The binder covers a patch of β-strands and adjoining loops, where exposed hydrophobic side chains and a tyrosine lie beside a cluster of arginines and lysines. This surface belongs to the conserved virulence factor B-like winged helix domain-containing protein from Flavobacteriaceae, and the sequence used may be a single domain of it.

Target: MVASSRLSKFLNNESVNFRVNEEVSLLVYRRSELGWDVVVNNMHRGLIFNSDVFQKIQVGDALQGFVKQIRPDKKLDIVLQPMGLKALEPAADQIFQALQEQGGFLKLNDSSSPEEIRSLLSMSKKTFKKAVGTLYKDKKITLEEDGIYMVTKTP

Starting binder, 64 residues in two helices: QEEDSEALAEELIQLREELIEVLRLRRENPGSAGAKIIDRRLEEAAERFDSAWYRFVFEEEESQ

Nothing here is measured: all structures and outcomes are predictions. Each design is compared with its parent, the best binder so far, and its mutations are kept only where stated.

## Design 1: position 46

Leucine goes in place of Ala46, which rests against target Tyr29 from helix 2. Put simply, the binder is predicted to stick far less tightly. No reliable pose emerges, possibly because leucine cannot fit beside the ring.

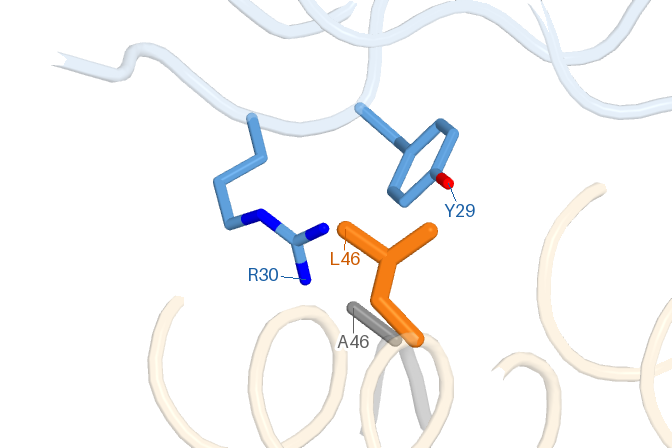
Leucine (orange) in place of Ala46 (gray), with target Tyr29 and Arg30 (blue). Throughout, dashed lines are the polar contacts of just the one model drawn; the discussion ignores those that don't recur across predictions.

## Design 2: position 26

Aspartate goes in place of Arg26, a helix 1 residue that touches target Val59 and hydrogen-bonds to its backbone. Swapped into the parent, it impairs predicted binding. Asp26 keeps no lasting contact, probably because it is short and cannot donate that bond.

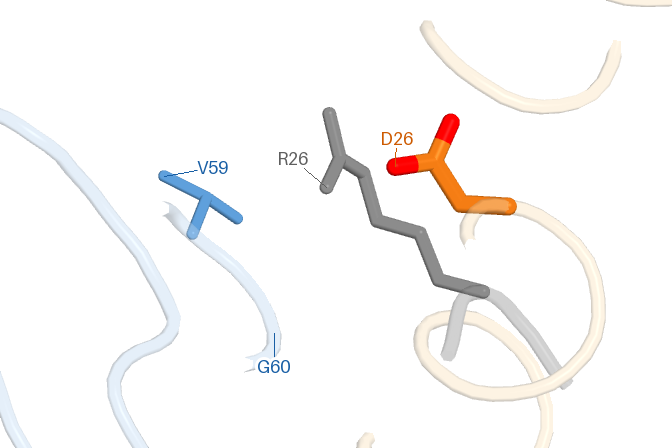
Aspartate in place of Arg26, with target Val59 and Gly60.

## Design 3: positions 19, 26, 50 and 56

This design has phenylalanine in place of Leu19, isoleucine in place of Arg26, glutamate in place of Asp50 and tyrosine in place of Phe56. Leu19, Arg26 and Phe56 touch target Tyr29, Val59 and Leu11 respectively, while Asp50 hydrogen-bonds to target Tyr29 and forms salt bridges with target Arg30 and Arg45. The computed effect on binding is unfavorable. The pose is uncertain, and no single mutation can be blamed.

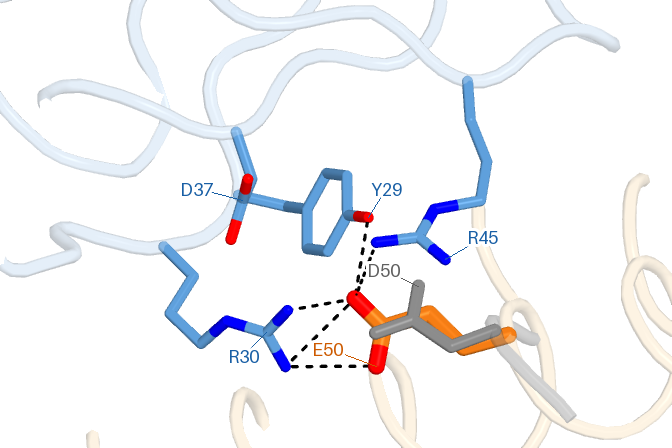
Glutamate in place of Asp50, with target Tyr29, Arg30, Asp37 and Arg45.

## Design 4: position 13

Arginine goes in place of Ile13, which lies against target Phe10 from helix 1. Carrying it, the design is expected to be a stronger binder than the parent. Arg13 only grazes target Met43, but the binder shifts and its Arg16 gains a hydrogen bond to target Asn42, so the benefit may be indirect. This becomes the parent.

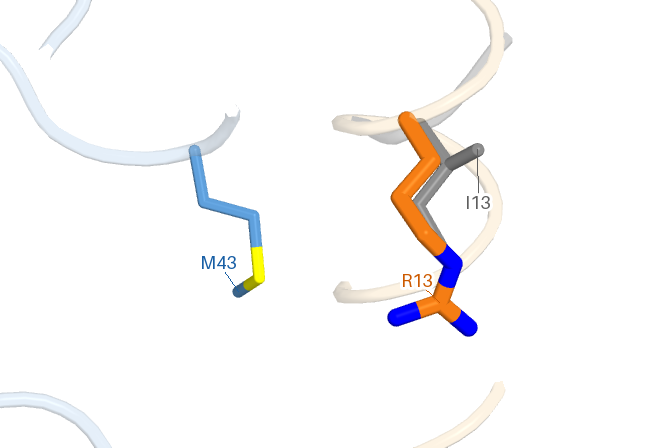
Arginine in place of Ile13, with target Met43.

## Design 5: position 53

Tyrosine goes in place of Trp53, which spans target His44, Arg45, Lys74 and Lys75 from helix 2. Should it be adopted, the target is predicted to be held more weakly. Tyr53 keeps the first two contacts and hydrogen-bonds to the histidine, but leaves both lysines. The binder shifts, losing Arg16's bond to target Asn42 and Val57's contact with target Lys74. The smaller ring probably covers too little in this pose.

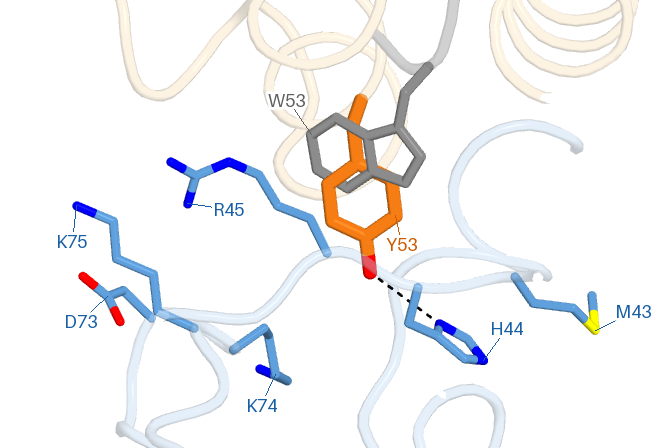
Tyrosine in place of Trp53, with target His44, Arg45, Lys74 and Lys75.

## Design 6: position 23

Tryptophan goes in place of Leu23, which nestles against target Leu27, Tyr29, Val59 and Gly60 from helix 1. In short, the modelled binder sticks much less tightly. The pose moves and Trp23 retains only target Val59 and Gly60, suggesting that the double ring is too bulky to settle in.

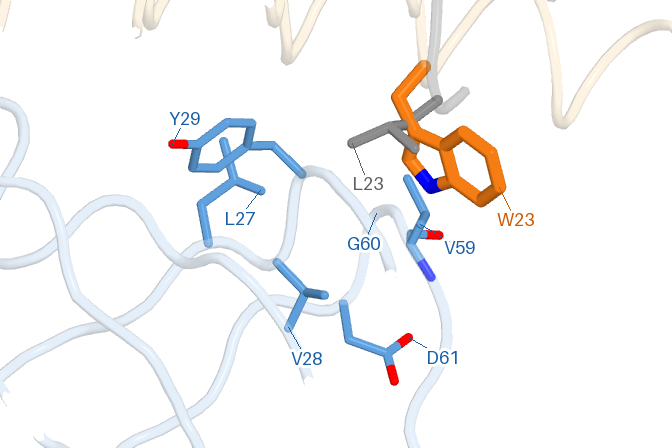
Tryptophan in place of Leu23, with target Leu27, Tyr29, Val59 and Gly60.

## Design 7: position 9

Proline goes in place of Ala9, which brushes target Met43. Introduced into the parent, it weakens computed binding. The binder shifts and Pro9 has no persistent contact. Lacking a backbone amide hydrogen, proline probably disturbs helix 1.

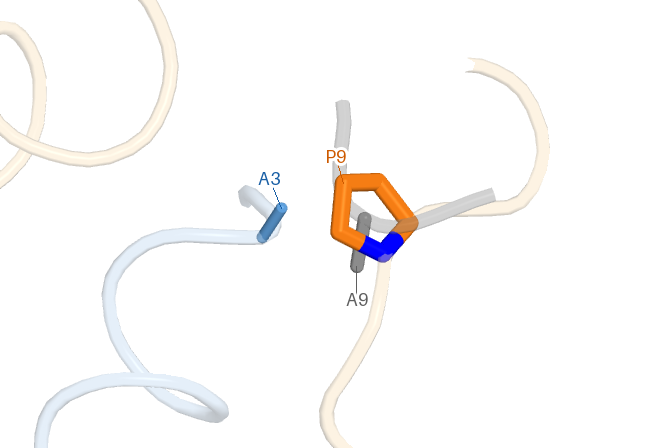
Proline in place of Ala9, with target Ala3.

## Design 8: position 46

Methionine goes in place of Ala46, next to target Tyr29. The predicted effect on binding is strongly unfavorable, and the binder cannot be placed with confidence. Since a flexible chain fares as poorly as branched leucine, size is the likely problem.

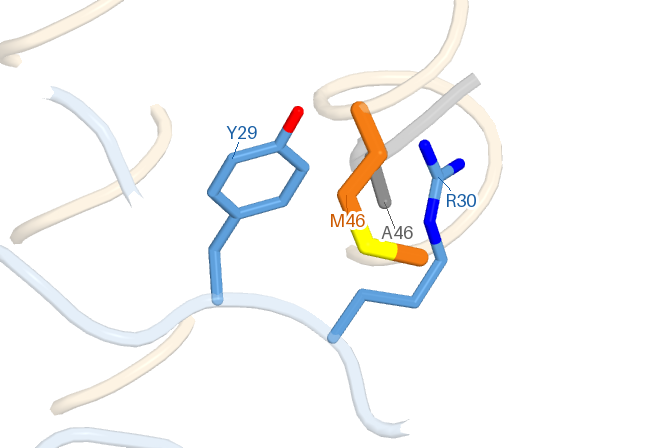
Methionine in place of Ala46, with target Tyr29 and Arg30.

## Design 9: position 47

Lysine goes in place of Glu47, a helix 2 residue just within reach of target Arg30. With it, the design is expected to be a weaker binder than the parent. Lys47 holds no steady contact, although a shift brings Arg13 onto target Met43 and Phe56 onto target Leu11. Reversing the charge near an arginine may outweigh those gains.

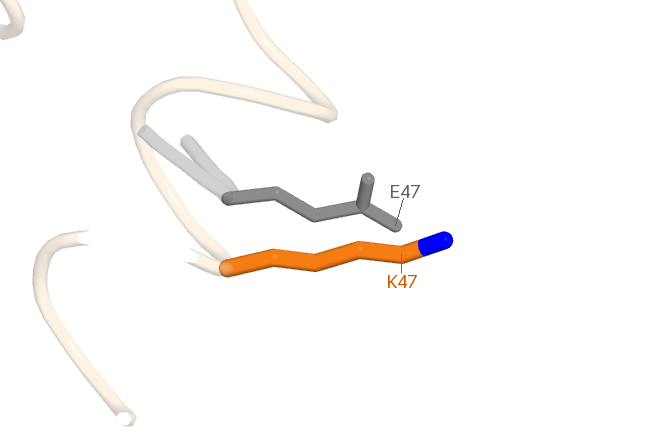
Lysine in place of Glu47, with no target residue near enough to draw.

## Design 10: position 16

Threonine goes in place of Arg16 in helix 1, which touches target Val39 and Asn42 and hydrogen-bonds to the latter. If it is adopted, a tighter hold on the target is predicted. In a shifted pose, Thr16 keeps both contacts and bonds to the asparagine's backbone. A short side chain may do this job with less loss of freedom. This becomes the parent.

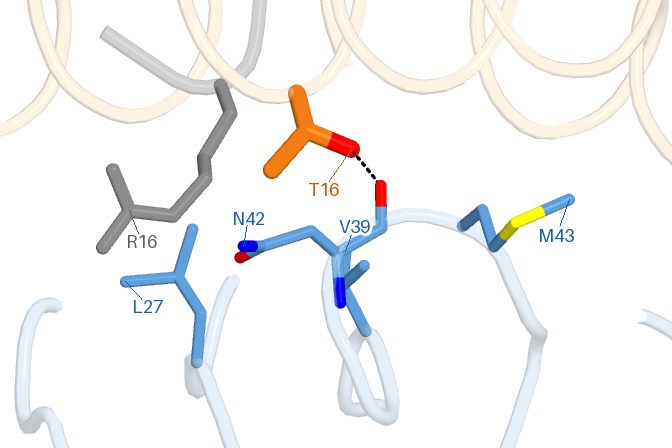
Threonine in place of Arg16, with target Leu27, Val39, Asn42 and Met43.

## Design 11: positions 4, 39, 53 and 60

The binder takes glutamate in place of both Asp4 and Asp39, tyrosine in place of Trp53 and valine in place of Glu60. Of the old residues, only Trp53 steadily touches the target, at His44, Arg45, Lys74 and Lys75. Put simply, predicted binding is far weaker. No dependable pose results. Losing tryptophan may contribute, but so may valine's poor fit to a helix.

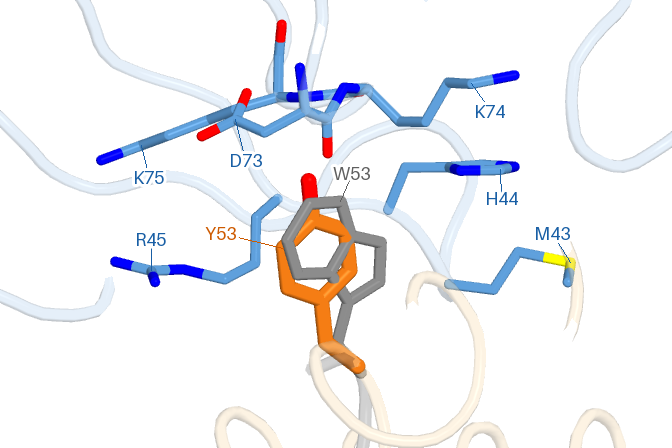
Tyrosine in place of Trp53, overlaid on the parent's pose beside target His44, Arg45, Lys74 and Lys75.

## Design 12: positions 2, 16, 49 and 57

Arginine goes in place of Glu2, isoleucine in place of Thr16, glutamate in place of Phe49 and tyrosine in place of Val57. Glu2 grazes target Leu7, Thr16 meets target Val39 and Asn42, and Val57 meets target Lys74. Phe49 sits among target Tyr29, Val39, Met43, His44 and Arg45. Swapped into the parent, the mutations severely impair modelled binding, leaving no convincing pose. A charge at the central, largely hydrophobic Phe49 site is a plausible cause, though it is not tested alone.

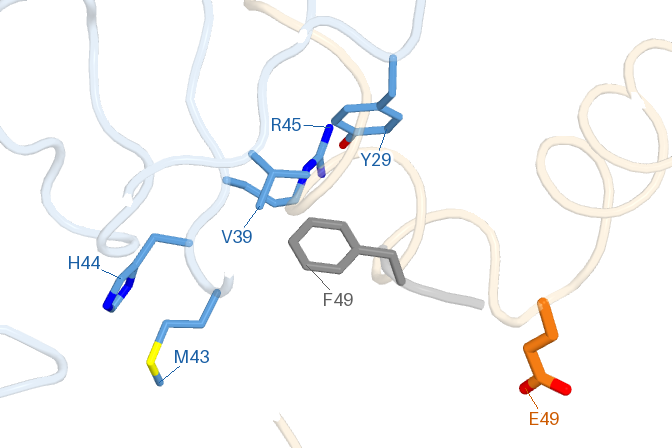
Glutamate in place of Phe49, with target Tyr29, Val39, Met43, His44 and Arg45.

## Design 13: positions 2, 23, 52 and 63

Arginine goes in place of Glu2, phenylalanine in place of Leu23, valine in place of Ala52 and alanine in place of Ser63. Glu2 skims target Leu7, Leu23 touches target Leu27, Tyr29 and Gly60, and the others have no stable contact. The predicted effect on binding is favorable. Phe23 keeps leucine's partners and adds target Val59, so a single ring may fill a space that tryptophan overfills. It is the only new residue in steady contact, but the credit cannot be separated. All four mutations enter the parent.

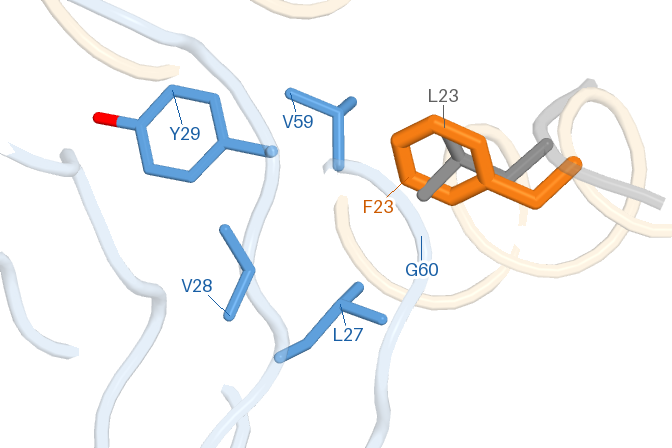
Phenylalanine in place of Leu23, with target Leu27, Tyr29, Val59 and Gly60.

## Design 14: position 50

Isoleucine goes in place of Asp50, the helix 2 partner of target Tyr29, Arg30 and Arg45. Carrying it, the design is expected to bind far more weakly than the parent. Its pose is unresolved, most likely because a hydrocarbon can supply neither the hydrogen bond nor the salt bridges.

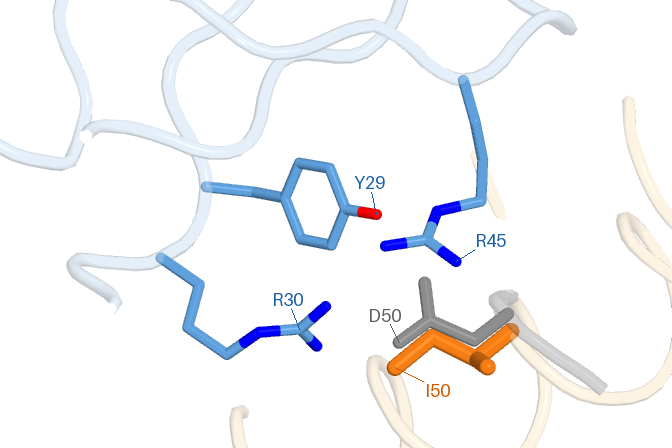
Isoleucine in place of Asp50, with target Tyr29, Arg30 and Arg45.

## Design 15: position 53

Tyrosine goes in place of Trp53, which in this parent still covers target His44, Arg45, Lys74 and Lys75. Should it be adopted, the predicted hold is about equally tight. Tyr53 leaves the lysines but lies against target Met43, His44 and Arg45. The methionine contact, absent in design 5, may compensate here. The parent keeps tryptophan.

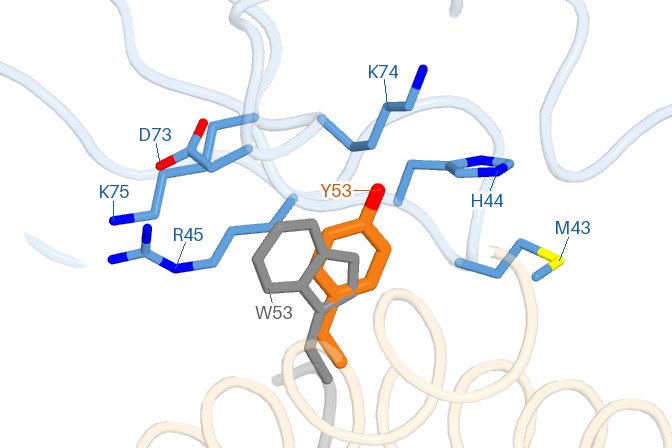
Tyrosine in place of Trp53, with target Met43, His44, Arg45, Lys74 and Lys75.

## Design 16: position 16

Phenylalanine goes in place of Thr16, which touches target Val39 and bonds to the backbone of target Asn42. In plain terms, the binder is computed to stick less tightly. Phe16 touches both and reaches target Leu27, but the bond is gone, and a shift also breaks binder Tyr54's hydrogen bond to target Arg45. Extra packing apparently does not repay these losses.

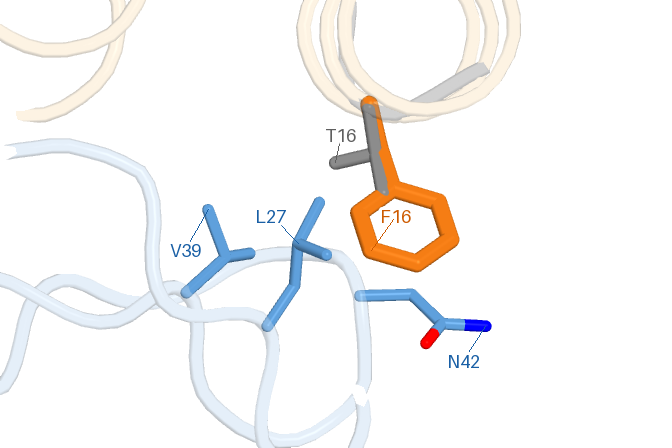
Phenylalanine in place of Thr16, with target Leu27, Val39 and Asn42.

## Design 17: position 20

Lysine goes in place of Ile20, which leans on target Leu27 from helix 1. Placed in the parent, it leaves predicted binding essentially unchanged. Lys20 preserves the contact and adds a hydrogen bond to target Asn42, perhaps worth little in competition with water. Isoleucine stays.

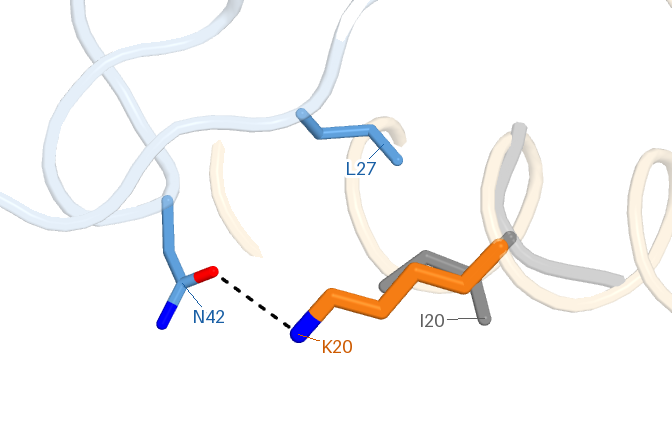
Lysine in place of Ile20, with target Leu27 and Asn42.

## Design 18: positions 2, 19, 50 and 57

Glutamine goes in place of Arg2, phenylalanine in place of Leu19, isoleucine in place of Asp50 and proline in place of Val57. Arg2 has no regular partner, Leu19 touches target Tyr29, Asp50 bonds to target Tyr29, Arg30 and Arg45, and Val57 meets target Lys74. The modelled effect on binding is strongly unfavorable, with no trustworthy pose. Design 14 suggests that losing Asp50 would be enough.

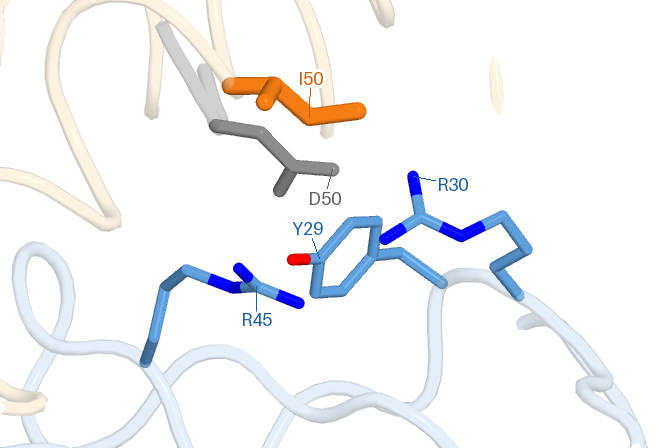
Isoleucine in place of Asp50, overlaid on the parent's pose beside target Tyr29, Arg30 and Arg45.

## Design 19: positions 9, 46, 54 and 57

Leucine goes in place of Ala9, glycine in place of Ala46, glutamate in place of Tyr54 and serine in place of Val57. The old residues contact target Met43, Tyr29, Arg45 and Lys74 respectively. With these mutations, the design is expected to be a much weaker binder than the parent. The first three new residues only graze the target, while Ser57 bonds to the backbone of target Asp73. As the binder shifts, Leu12 and Phe56 leave target Met43 and Trp53 leaves target Lys75. Packing seems to loosen broadly, with no single cause isolated.

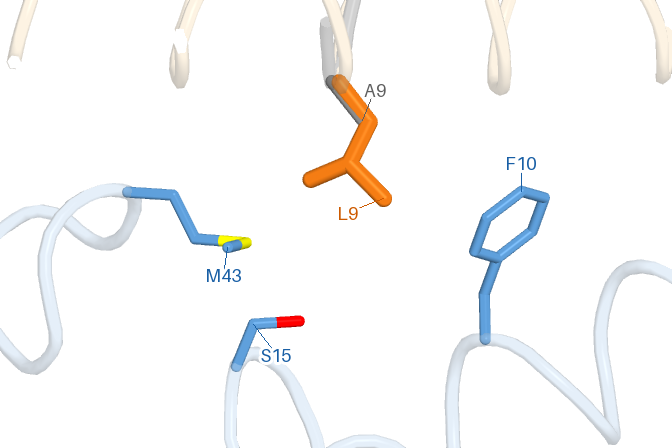
Leucine in place of Ala9, with target Phe10, Ser15 and Met43.

## What the predictions favor

Design 13 is the best overall and is predicted to bind far better than the start. It carries Arg2, Arg13, Thr16, Phe23, Val52 and Ala63.

Final binder: QREDSEALAEELRQLTEELIEVFRLRRENPGSAGAKIIDRRLEEAAERFDSVWYRFVFEEEEAQ

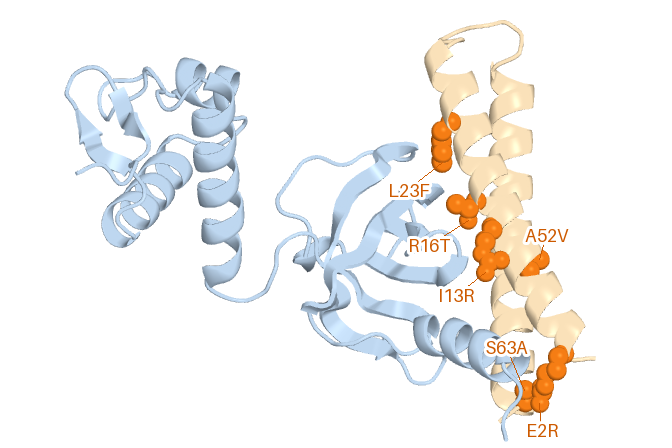
The final complex, with the target pale blue, the binder pale orange and side chains that differ from the start as orange spheres.

On helix 2, the predictions favor aspartate at 50 facing target Tyr29, Arg30 and Arg45, a small alanine at 46, and an aromatic ring at 53, where tryptophan is more dependable than tyrosine. Phe49 occupies the center, Tyr54 bonds to target Arg45, and Phe56 and Val57 extend the packing, though none of these is varied alone.

On helix 1, they favor a compact hydrogen-bonding threonine at 16 beside target Asn42, arginine over isoleucine at 13, and phenylalanine or leucine at 23. Nonpolar residues at 9, 12, 19 and 20 cover target Met43, Tyr29 and Leu27, with lysine tolerated at 20.

They argue against bulky side chains at 46, tryptophan at 23, phenylalanine at 16, a hydrophobic residue at 50, proline at 9 and charge reversal at 26 or 47.